An arginine on a loop is the landmark of this site, and our starting binder lays a helix right against it. Around it are more arginines and a few hydrophobic side chains. The target is a CoA-binding domain-containing protein from Sphaerotilus hippei, and the binder is a helical minibinder of 85 residues. Nothing here is measured; every structure and every outcome is a prediction.

Here is the target: MPRTVAVVGLSDRASRPSHRVATYLREAGWTVVPVHPLLQTWEGLPCWPDLDQVPVPIDVVDVFRRTEDVLPVARAAVRIGARCLWQQQGVVNTEADRLARAAGLLSVMDRCLLVDHARRLA

And here is the starting binder: SASLRRARRRYRREARRYRGDLRAALRVARTYAEALSYVASDIQFGRQQGIEPDEEDEEEERVLLEAEVEAREQLLALAARLRAQ

Modelled complex:
């Protein structure tokens, strides 16, 4: 049940989907690891500049990036041994999906982790 | 955002402190370029979900673009000075 999620493409603006999803997961008991190249903190949590610098094991890499920006994130998810690559709603990079699956990761495209998690608990 | 403005100010101080250091200048330029790419992603992702950019989004993009341009220009100027030596 408890999971560790790295949120790649996380915004510090509360109105953004990445912020709302990360906040939801944190309140639901997930360990949230914010990833952003410039922010140093997010909602009081340490923010890491890329996946390679995250100092803890990651279960899910949750991707809020443009389709053309997803593949490097998928490569990093494989490199760090994540269990799942999750491409958020509106994010569909089939090359990233194939790369993750070929490396043995669970791979999801075009779904909102908040919605799927909330549905599972209902 | 206040967090991004604070980070930008910090990197400006770092760049001034390490002027003449090509690796530091490159690091600053790369960081701003990547941050700008994140803002572009965030805006595009929002549009795909029916959320248009607002004035704060546009300000963030503009601030980061200005920072990226400045960092790139400082990097190129440093590289030109080193080649002339």

That landmark is the target's Arg65, and the binder's second helix meets it with Ser37, Tyr38 and Ser41. The first helix rests on the target's Leu38, while acidic binder residues, Asp57 among them, pair with the target's Arg13 and Arg16. Each mutant is made from the running best and compared with it.

## Mutant 1: position 41

Here's my read on histidine in place of Ser41: probably no real difference in predicted affinity. The serine sits against the target's Arg65, and the larger ring also reaches Phe64, Arg66 and Val91. But the binder's Ser37 and Tyr38 lose their hydrogen bonds to that Arg65, so gains and losses may cancel. We keep the serine.

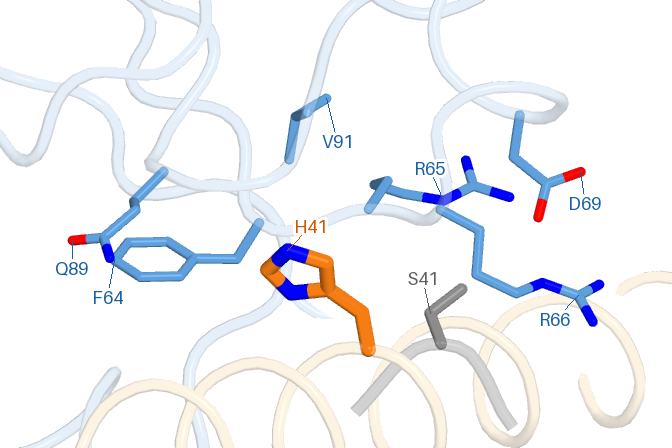
Histidine in place of Ser41 near the target's Phe64, Arg65 and Arg66, with the old side chain gray, the new one orange and target residues blue. Throughout, dashed lines are the polar contacts of just the one model drawn; the text goes by what most predictions agree on, which may be fewer bonds.

## Mutant 2: position 10

Applied to this binder, methionine in place of Arg10 is predicted to be neutral for binding. The arginine, on the first helix, leans on the target's Gln40, whereas methionine finds no lasting partner. That contact seems to matter little, and the starting design stays.

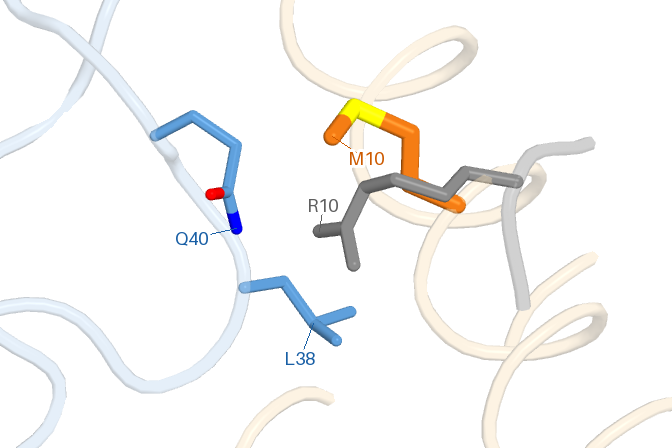
Methionine in place of Arg10, with the target's Leu38 and Gln40.

## Mutant 3: position 35

Versus the running best, the mutant with glutamine in place of Ala35 is predicted to be the stronger binder. Alanine touches only the target's Leu38, while glutamine extends from the second helix to Pro37 as well. Covering more of that loop plausibly helps, even though the first helix gives up some contacts. We carry Gln35 forward.

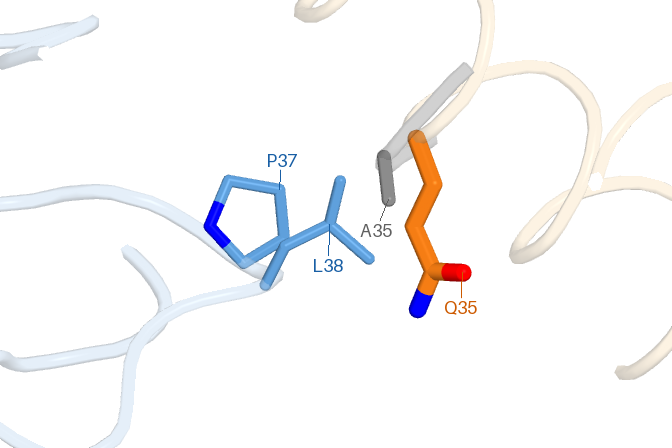
Glutamine in place of Ala35, beside the target's Pro37 and Leu38.

## Mutant 4: positions 38, 54 and 56

Putting glutamine in place of Tyr38, glutamine in place of Asp54 and tryptophan in place of Glu56 yields a binder expected to grip far less firmly. It has no reliable bound structure, so we can only ask what is removed. Tyr38 lies across the target's Val8, Gly9, His36 and Pro37 and hydrogen-bonds to Arg65, while both acids contact the target's Arg13. I suspect the lost ring, though nothing isolates it. We drop all three.

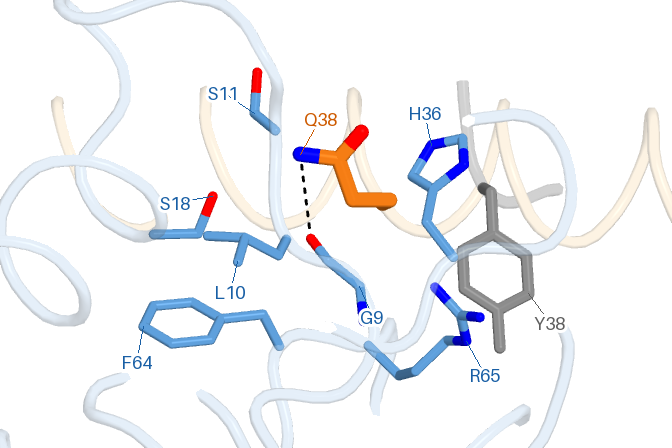
Glutamine in place of Tyr38, among the target's Gly9, His36, Phe64 and Arg65.

## Mutant 5: positions 35, 41 and 56

Here arginine in place of Gln35, arginine in place of Ser41 and leucine in place of Glu56 sharply lower predicted binding. Beforehand, Gln35 covers the target's Pro37 and Leu38, Ser41 hydrogen-bonds to the backbone of its Arg66, and Glu56 rests on its Arg13. The mutant cannot be placed with confidence, but adding positive charge near so many arginines may be the trouble. The running best stands.

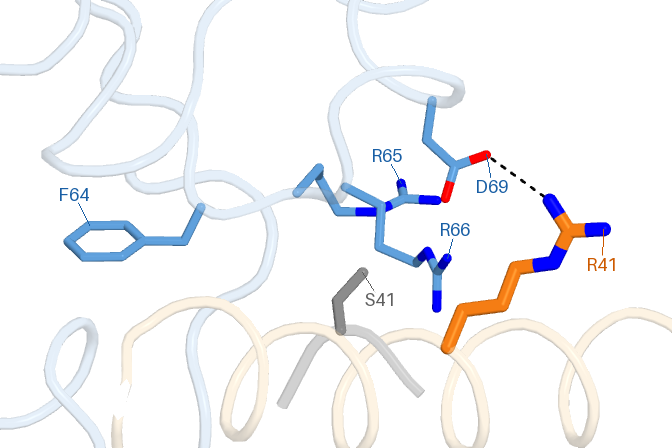
Arginine in place of Ser41, near the target's Arg65, Arg66 and Asp69.

## Mutant 6: positions 37 and 56

Introduced together, glutamate in place of Ser37 and asparagine in place of Glu56 compromise the predicted affinity. You might expect the new acid to pair with the target's Arg65, yet it makes no stable contact, and the hydrogen bonds from binder positions 37 and 38 to that arginine disappear. Asn56 only grazes the target's Arg13. Neither edit is kept.

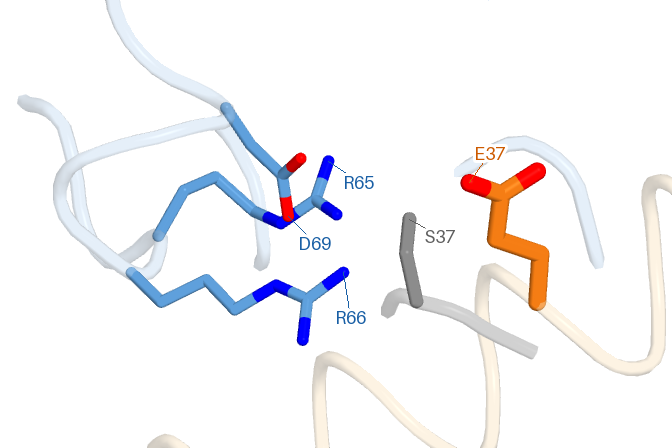
Glutamate in place of Ser37, with the target's Arg65, Arg66 and Asp69.

## Mutant 7: positions 42 and 46

My read on serine in place of Asp42 with valine in place of Gly46: a large loss in predicted affinity. Asp42 makes a salt bridge to the target's Arg16 and a hydrogen bond to its Ser11, and Gly46 just brushes the same arginine. Serine removes the charge and valine might crowd the spot, although there is no trustworthy complex to check. We keep neither.

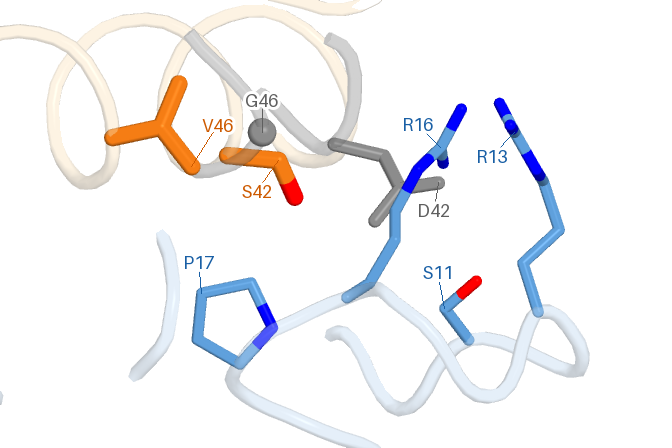
Serine in place of Asp42 and valine in place of Gly46, near the target's Ser11 and Arg16.

## Mutant 8: positions 37, 49 and 51

Phenylalanine in place of Ser37, asparagine in place of Gln49 and glycine in place of Ile51 are together predicted to be highly detrimental to binding. The original residues contact the target's Arg65, Pro17 and Ser15, respectively. Bulk at the first position and trimming at the others could each hurt, but how this mutant would sit is uncertain. We set it aside.

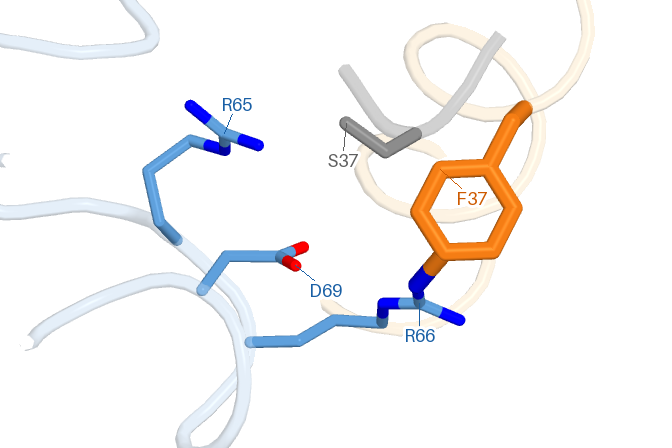
Phenylalanine in place of Ser37, with the target's Arg65, Arg66 and Asp69.

## Mutant 9: position 44

Against the running best, the mutant with arginine in place of Gln44 is modelled as the weaker binder. The glutamine, on the second helix, lightly touches the target's Arg66. No dependable bound arrangement emerges, so repulsion between the arginines is only my inference. Gln44 stays.

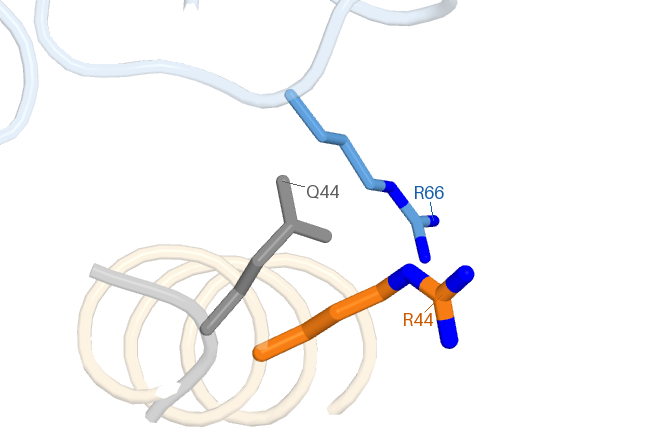
Arginine in place of Gln44, near the target's Arg66.

## Mutant 10: positions 3, 31 and 37

Arginine in place of Ser3, glutamate in place of Thr31 and glycine in place of Ser37 yield a binder predicted to grip far more firmly. Where Ser3 has no regular partner, Arg3 forms a salt bridge from the first helix to the target's Asp12. Position 31 makes no lasting contact either way.

Glycine gives up the serine's hydrogen bond to the target's Arg65, but the binder's Ser41 now makes one, and its Glu68 pairs with the target's Arg66. Perhaps removing a side chain lets those arginines settle. We cannot divide the credit, and all three edits go forward.

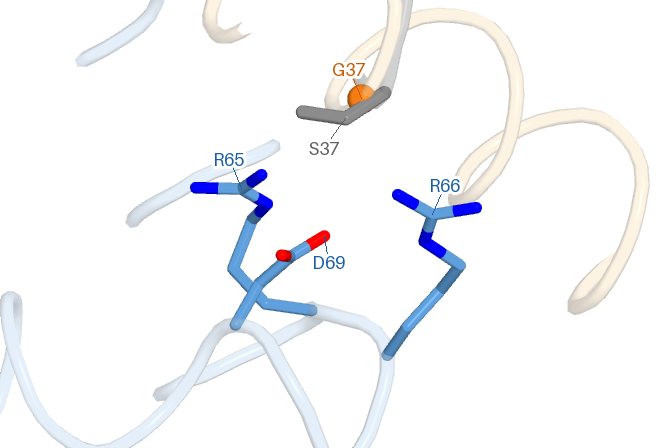
Glycine in place of Ser37, with the target's Arg65, Arg66 and Asp69.

## Mutant 11: positions 34 and 53

Here aspartate in place of Glu34 and phenylalanine in place of Pro53 raise predicted binding. The glutamate hardly meets the target's Arg65, yet the shorter aspartate makes a salt bridge with it, presumably because its charge is better placed. In the binder's loop, phenylalanine lies against the target's Arg16, which proline does not engage. Either could help, and we keep both.

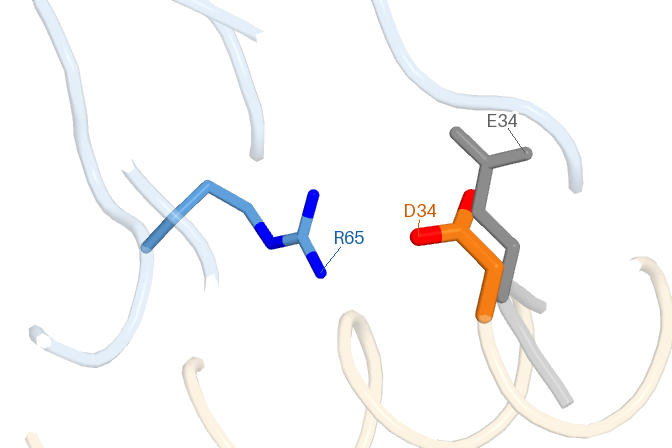
Aspartate in place of Glu34, beside the target's Arg65.

## Mutant 12: positions 37, 43 and 57

Introduced into the binder, serine in place of Gly37, methionine in place of Ile43 and asparagine in place of Asp57 reduce the computed affinity. Serine regains its hydrogen bond to the target's Arg65, but the binder's Asp34 loses its salt bridge there. Neutral Asn57 gives up the bridges to the target's Arg13 and Arg16, and Met43 loses a faint touch on the latter. The lost charge pairs seem the likeliest cause. We discard these edits.

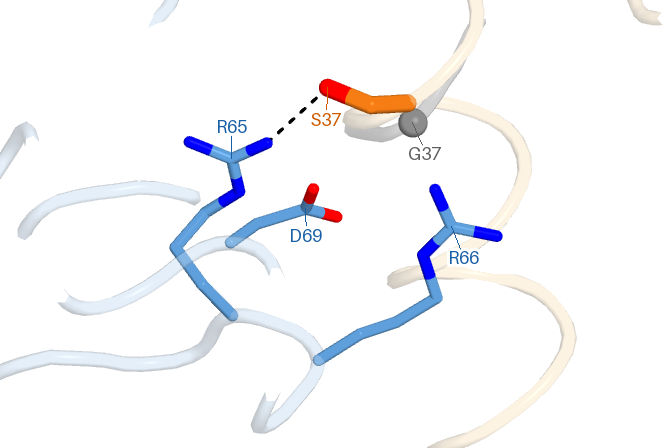
Serine in place of Gly37, with the target's Arg65, Arg66 and Asp69.

## Mutant 13: positions 49 and 60

Here's my read on leucine in place of Gln49 with phenylalanine in place of Glu60: a steep fall in predicted affinity. Leucine rests on the target's Pro17, as glutamine does. But Glu60, on the third helix, by now pairs with the target's Arg13, and phenylalanine cannot replace that charge. The binder's Ile51 also leaves the target's Ser15 and Arg16. Both losses may contribute, and the running best stands.

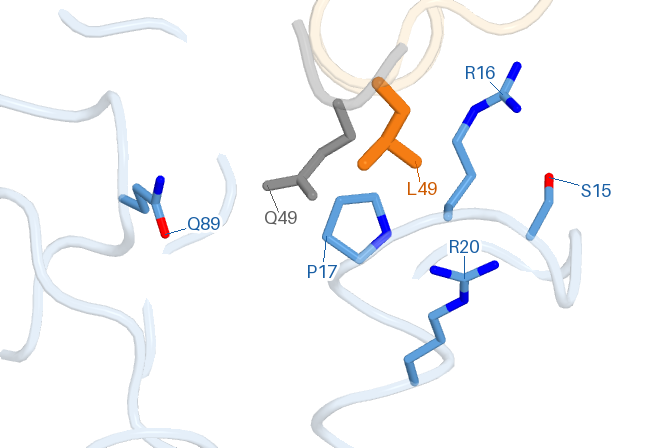
Leucine in place of Gln49, near the target's Ser15, Arg16 and Pro17.

## Mutant 14: positions 38 and 56

Applied to this binder, tryptophan in place of Tyr38 and tyrosine in place of Glu56 are predicted to harm binding severely. Tryptophan covers the same target residues as Tyr38 but lacks its hydroxyl, and the hydrogen bond to the target's Arg65 goes. So do the salt bridges from the binder's Arg3 and Asp34, which suggests the larger ring disturbs the fit. Tyr56 lies against the target's Arg13, though it could share the blame. We take neither.

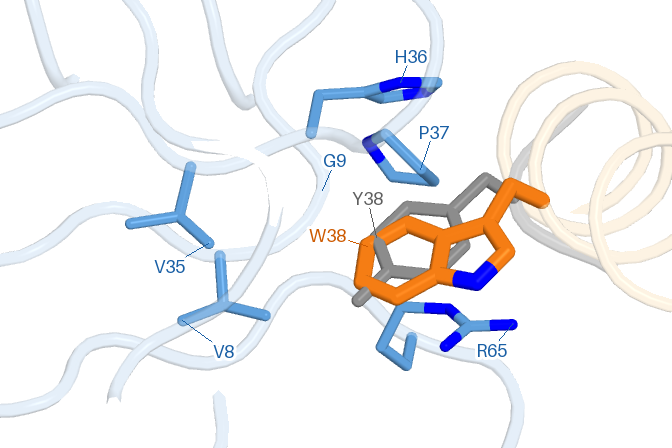
Tryptophan in place of Tyr38, among the target's Val8, Gly9, His36, Pro37 and Arg65.

## Mutant 15: positions 41, 42 and 56

Versus the running best, the mutant with alanine in place of Ser41, glutamate in place of Asp42 and lysine in place of Glu56 is expected to bind more strongly. Alanine, a good helix former, stays against the target's Arg65 but loses the hydrogen bond to its Arg66 backbone. The longer Glu42 leaves the target's Arg16 and hydrogen-bonds to its His36 as well as Ser11. Lys56 makes fuller contact with the target's Arg13.

Both Glu42 and Lys56 end up near like charges, the target's Asp12 and Arg13, so the contacts don't fully explain the gain. All three edits go forward.

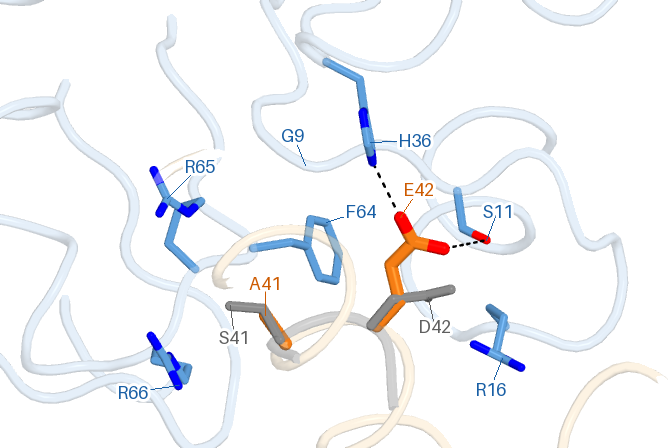
Glutamate in place of Asp42 and alanine in place of Ser41, with the target's Ser11, Arg16, His36 and Arg65.

## Mutant 16: position 37

Histidine in place of Gly37 yields a binder predicted to hold the target far less firmly. The ring only skims the target's Arg66 and Asp69. Some contacts appear elsewhere, but the binder's Arg3 and Asp34 lose their salt bridges, and its Gln35 leaves the target's Pro37. Since this edit comes alone, it is good evidence that the position has little room. We keep glycine.

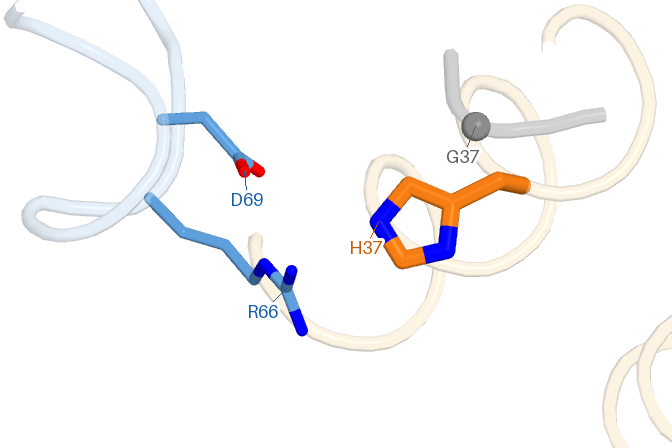
Histidine in place of Gly37, with the old binder laid onto the new pose, near the target's Arg66 and Asp69.

## What this target wants

The best design overall is mutant 15, predicted to bind far better than the start. It carries Arg3, Glu31, Asp34, Gln35, Gly37, Ala41, Glu42, Phe53 and Lys56.

Here is its sequence: SARLRRARRRYRREARRYRGDLRAALRVAREYADQLGYVAAEIQFGRQQGIEFDEKDEEEERVLLEAEVEAREQLLALAARLRAQ

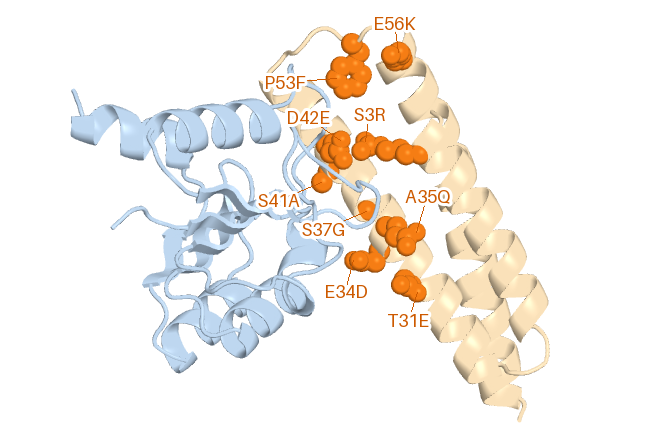
The whole final complex, with the target pale blue, the binder pale orange and the side chains that differ from the start as orange spheres.

The predictions favor a second helix fitted closely around the target's Arg65. On the binder, that means tyrosine at 38 for both packing and a hydrogen bond, aspartate at 34 for a salt bridge, and glycine at 37 to leave room. Glutamine at 35 covers the target's Pro37 and Leu38, and is the only gain traced to a single edit. Alanine at 41 and glutamate at 42 do well in combination, while the binder's untested Phe45 covers the target's Pro17, Phe64 and Val91.

Around that core, the predictions mostly favor complementary charges: the binder's Asp54, Asp57 and Glu68 for the target's arginines, and its Arg3 for the target's Asp12. They argue most directly against bulk at binder position 37 and arginine at 44. With less certainty, because those edits come in groups, they also argue against replacing Tyr38 or removing the acids at 42, 57 and 60.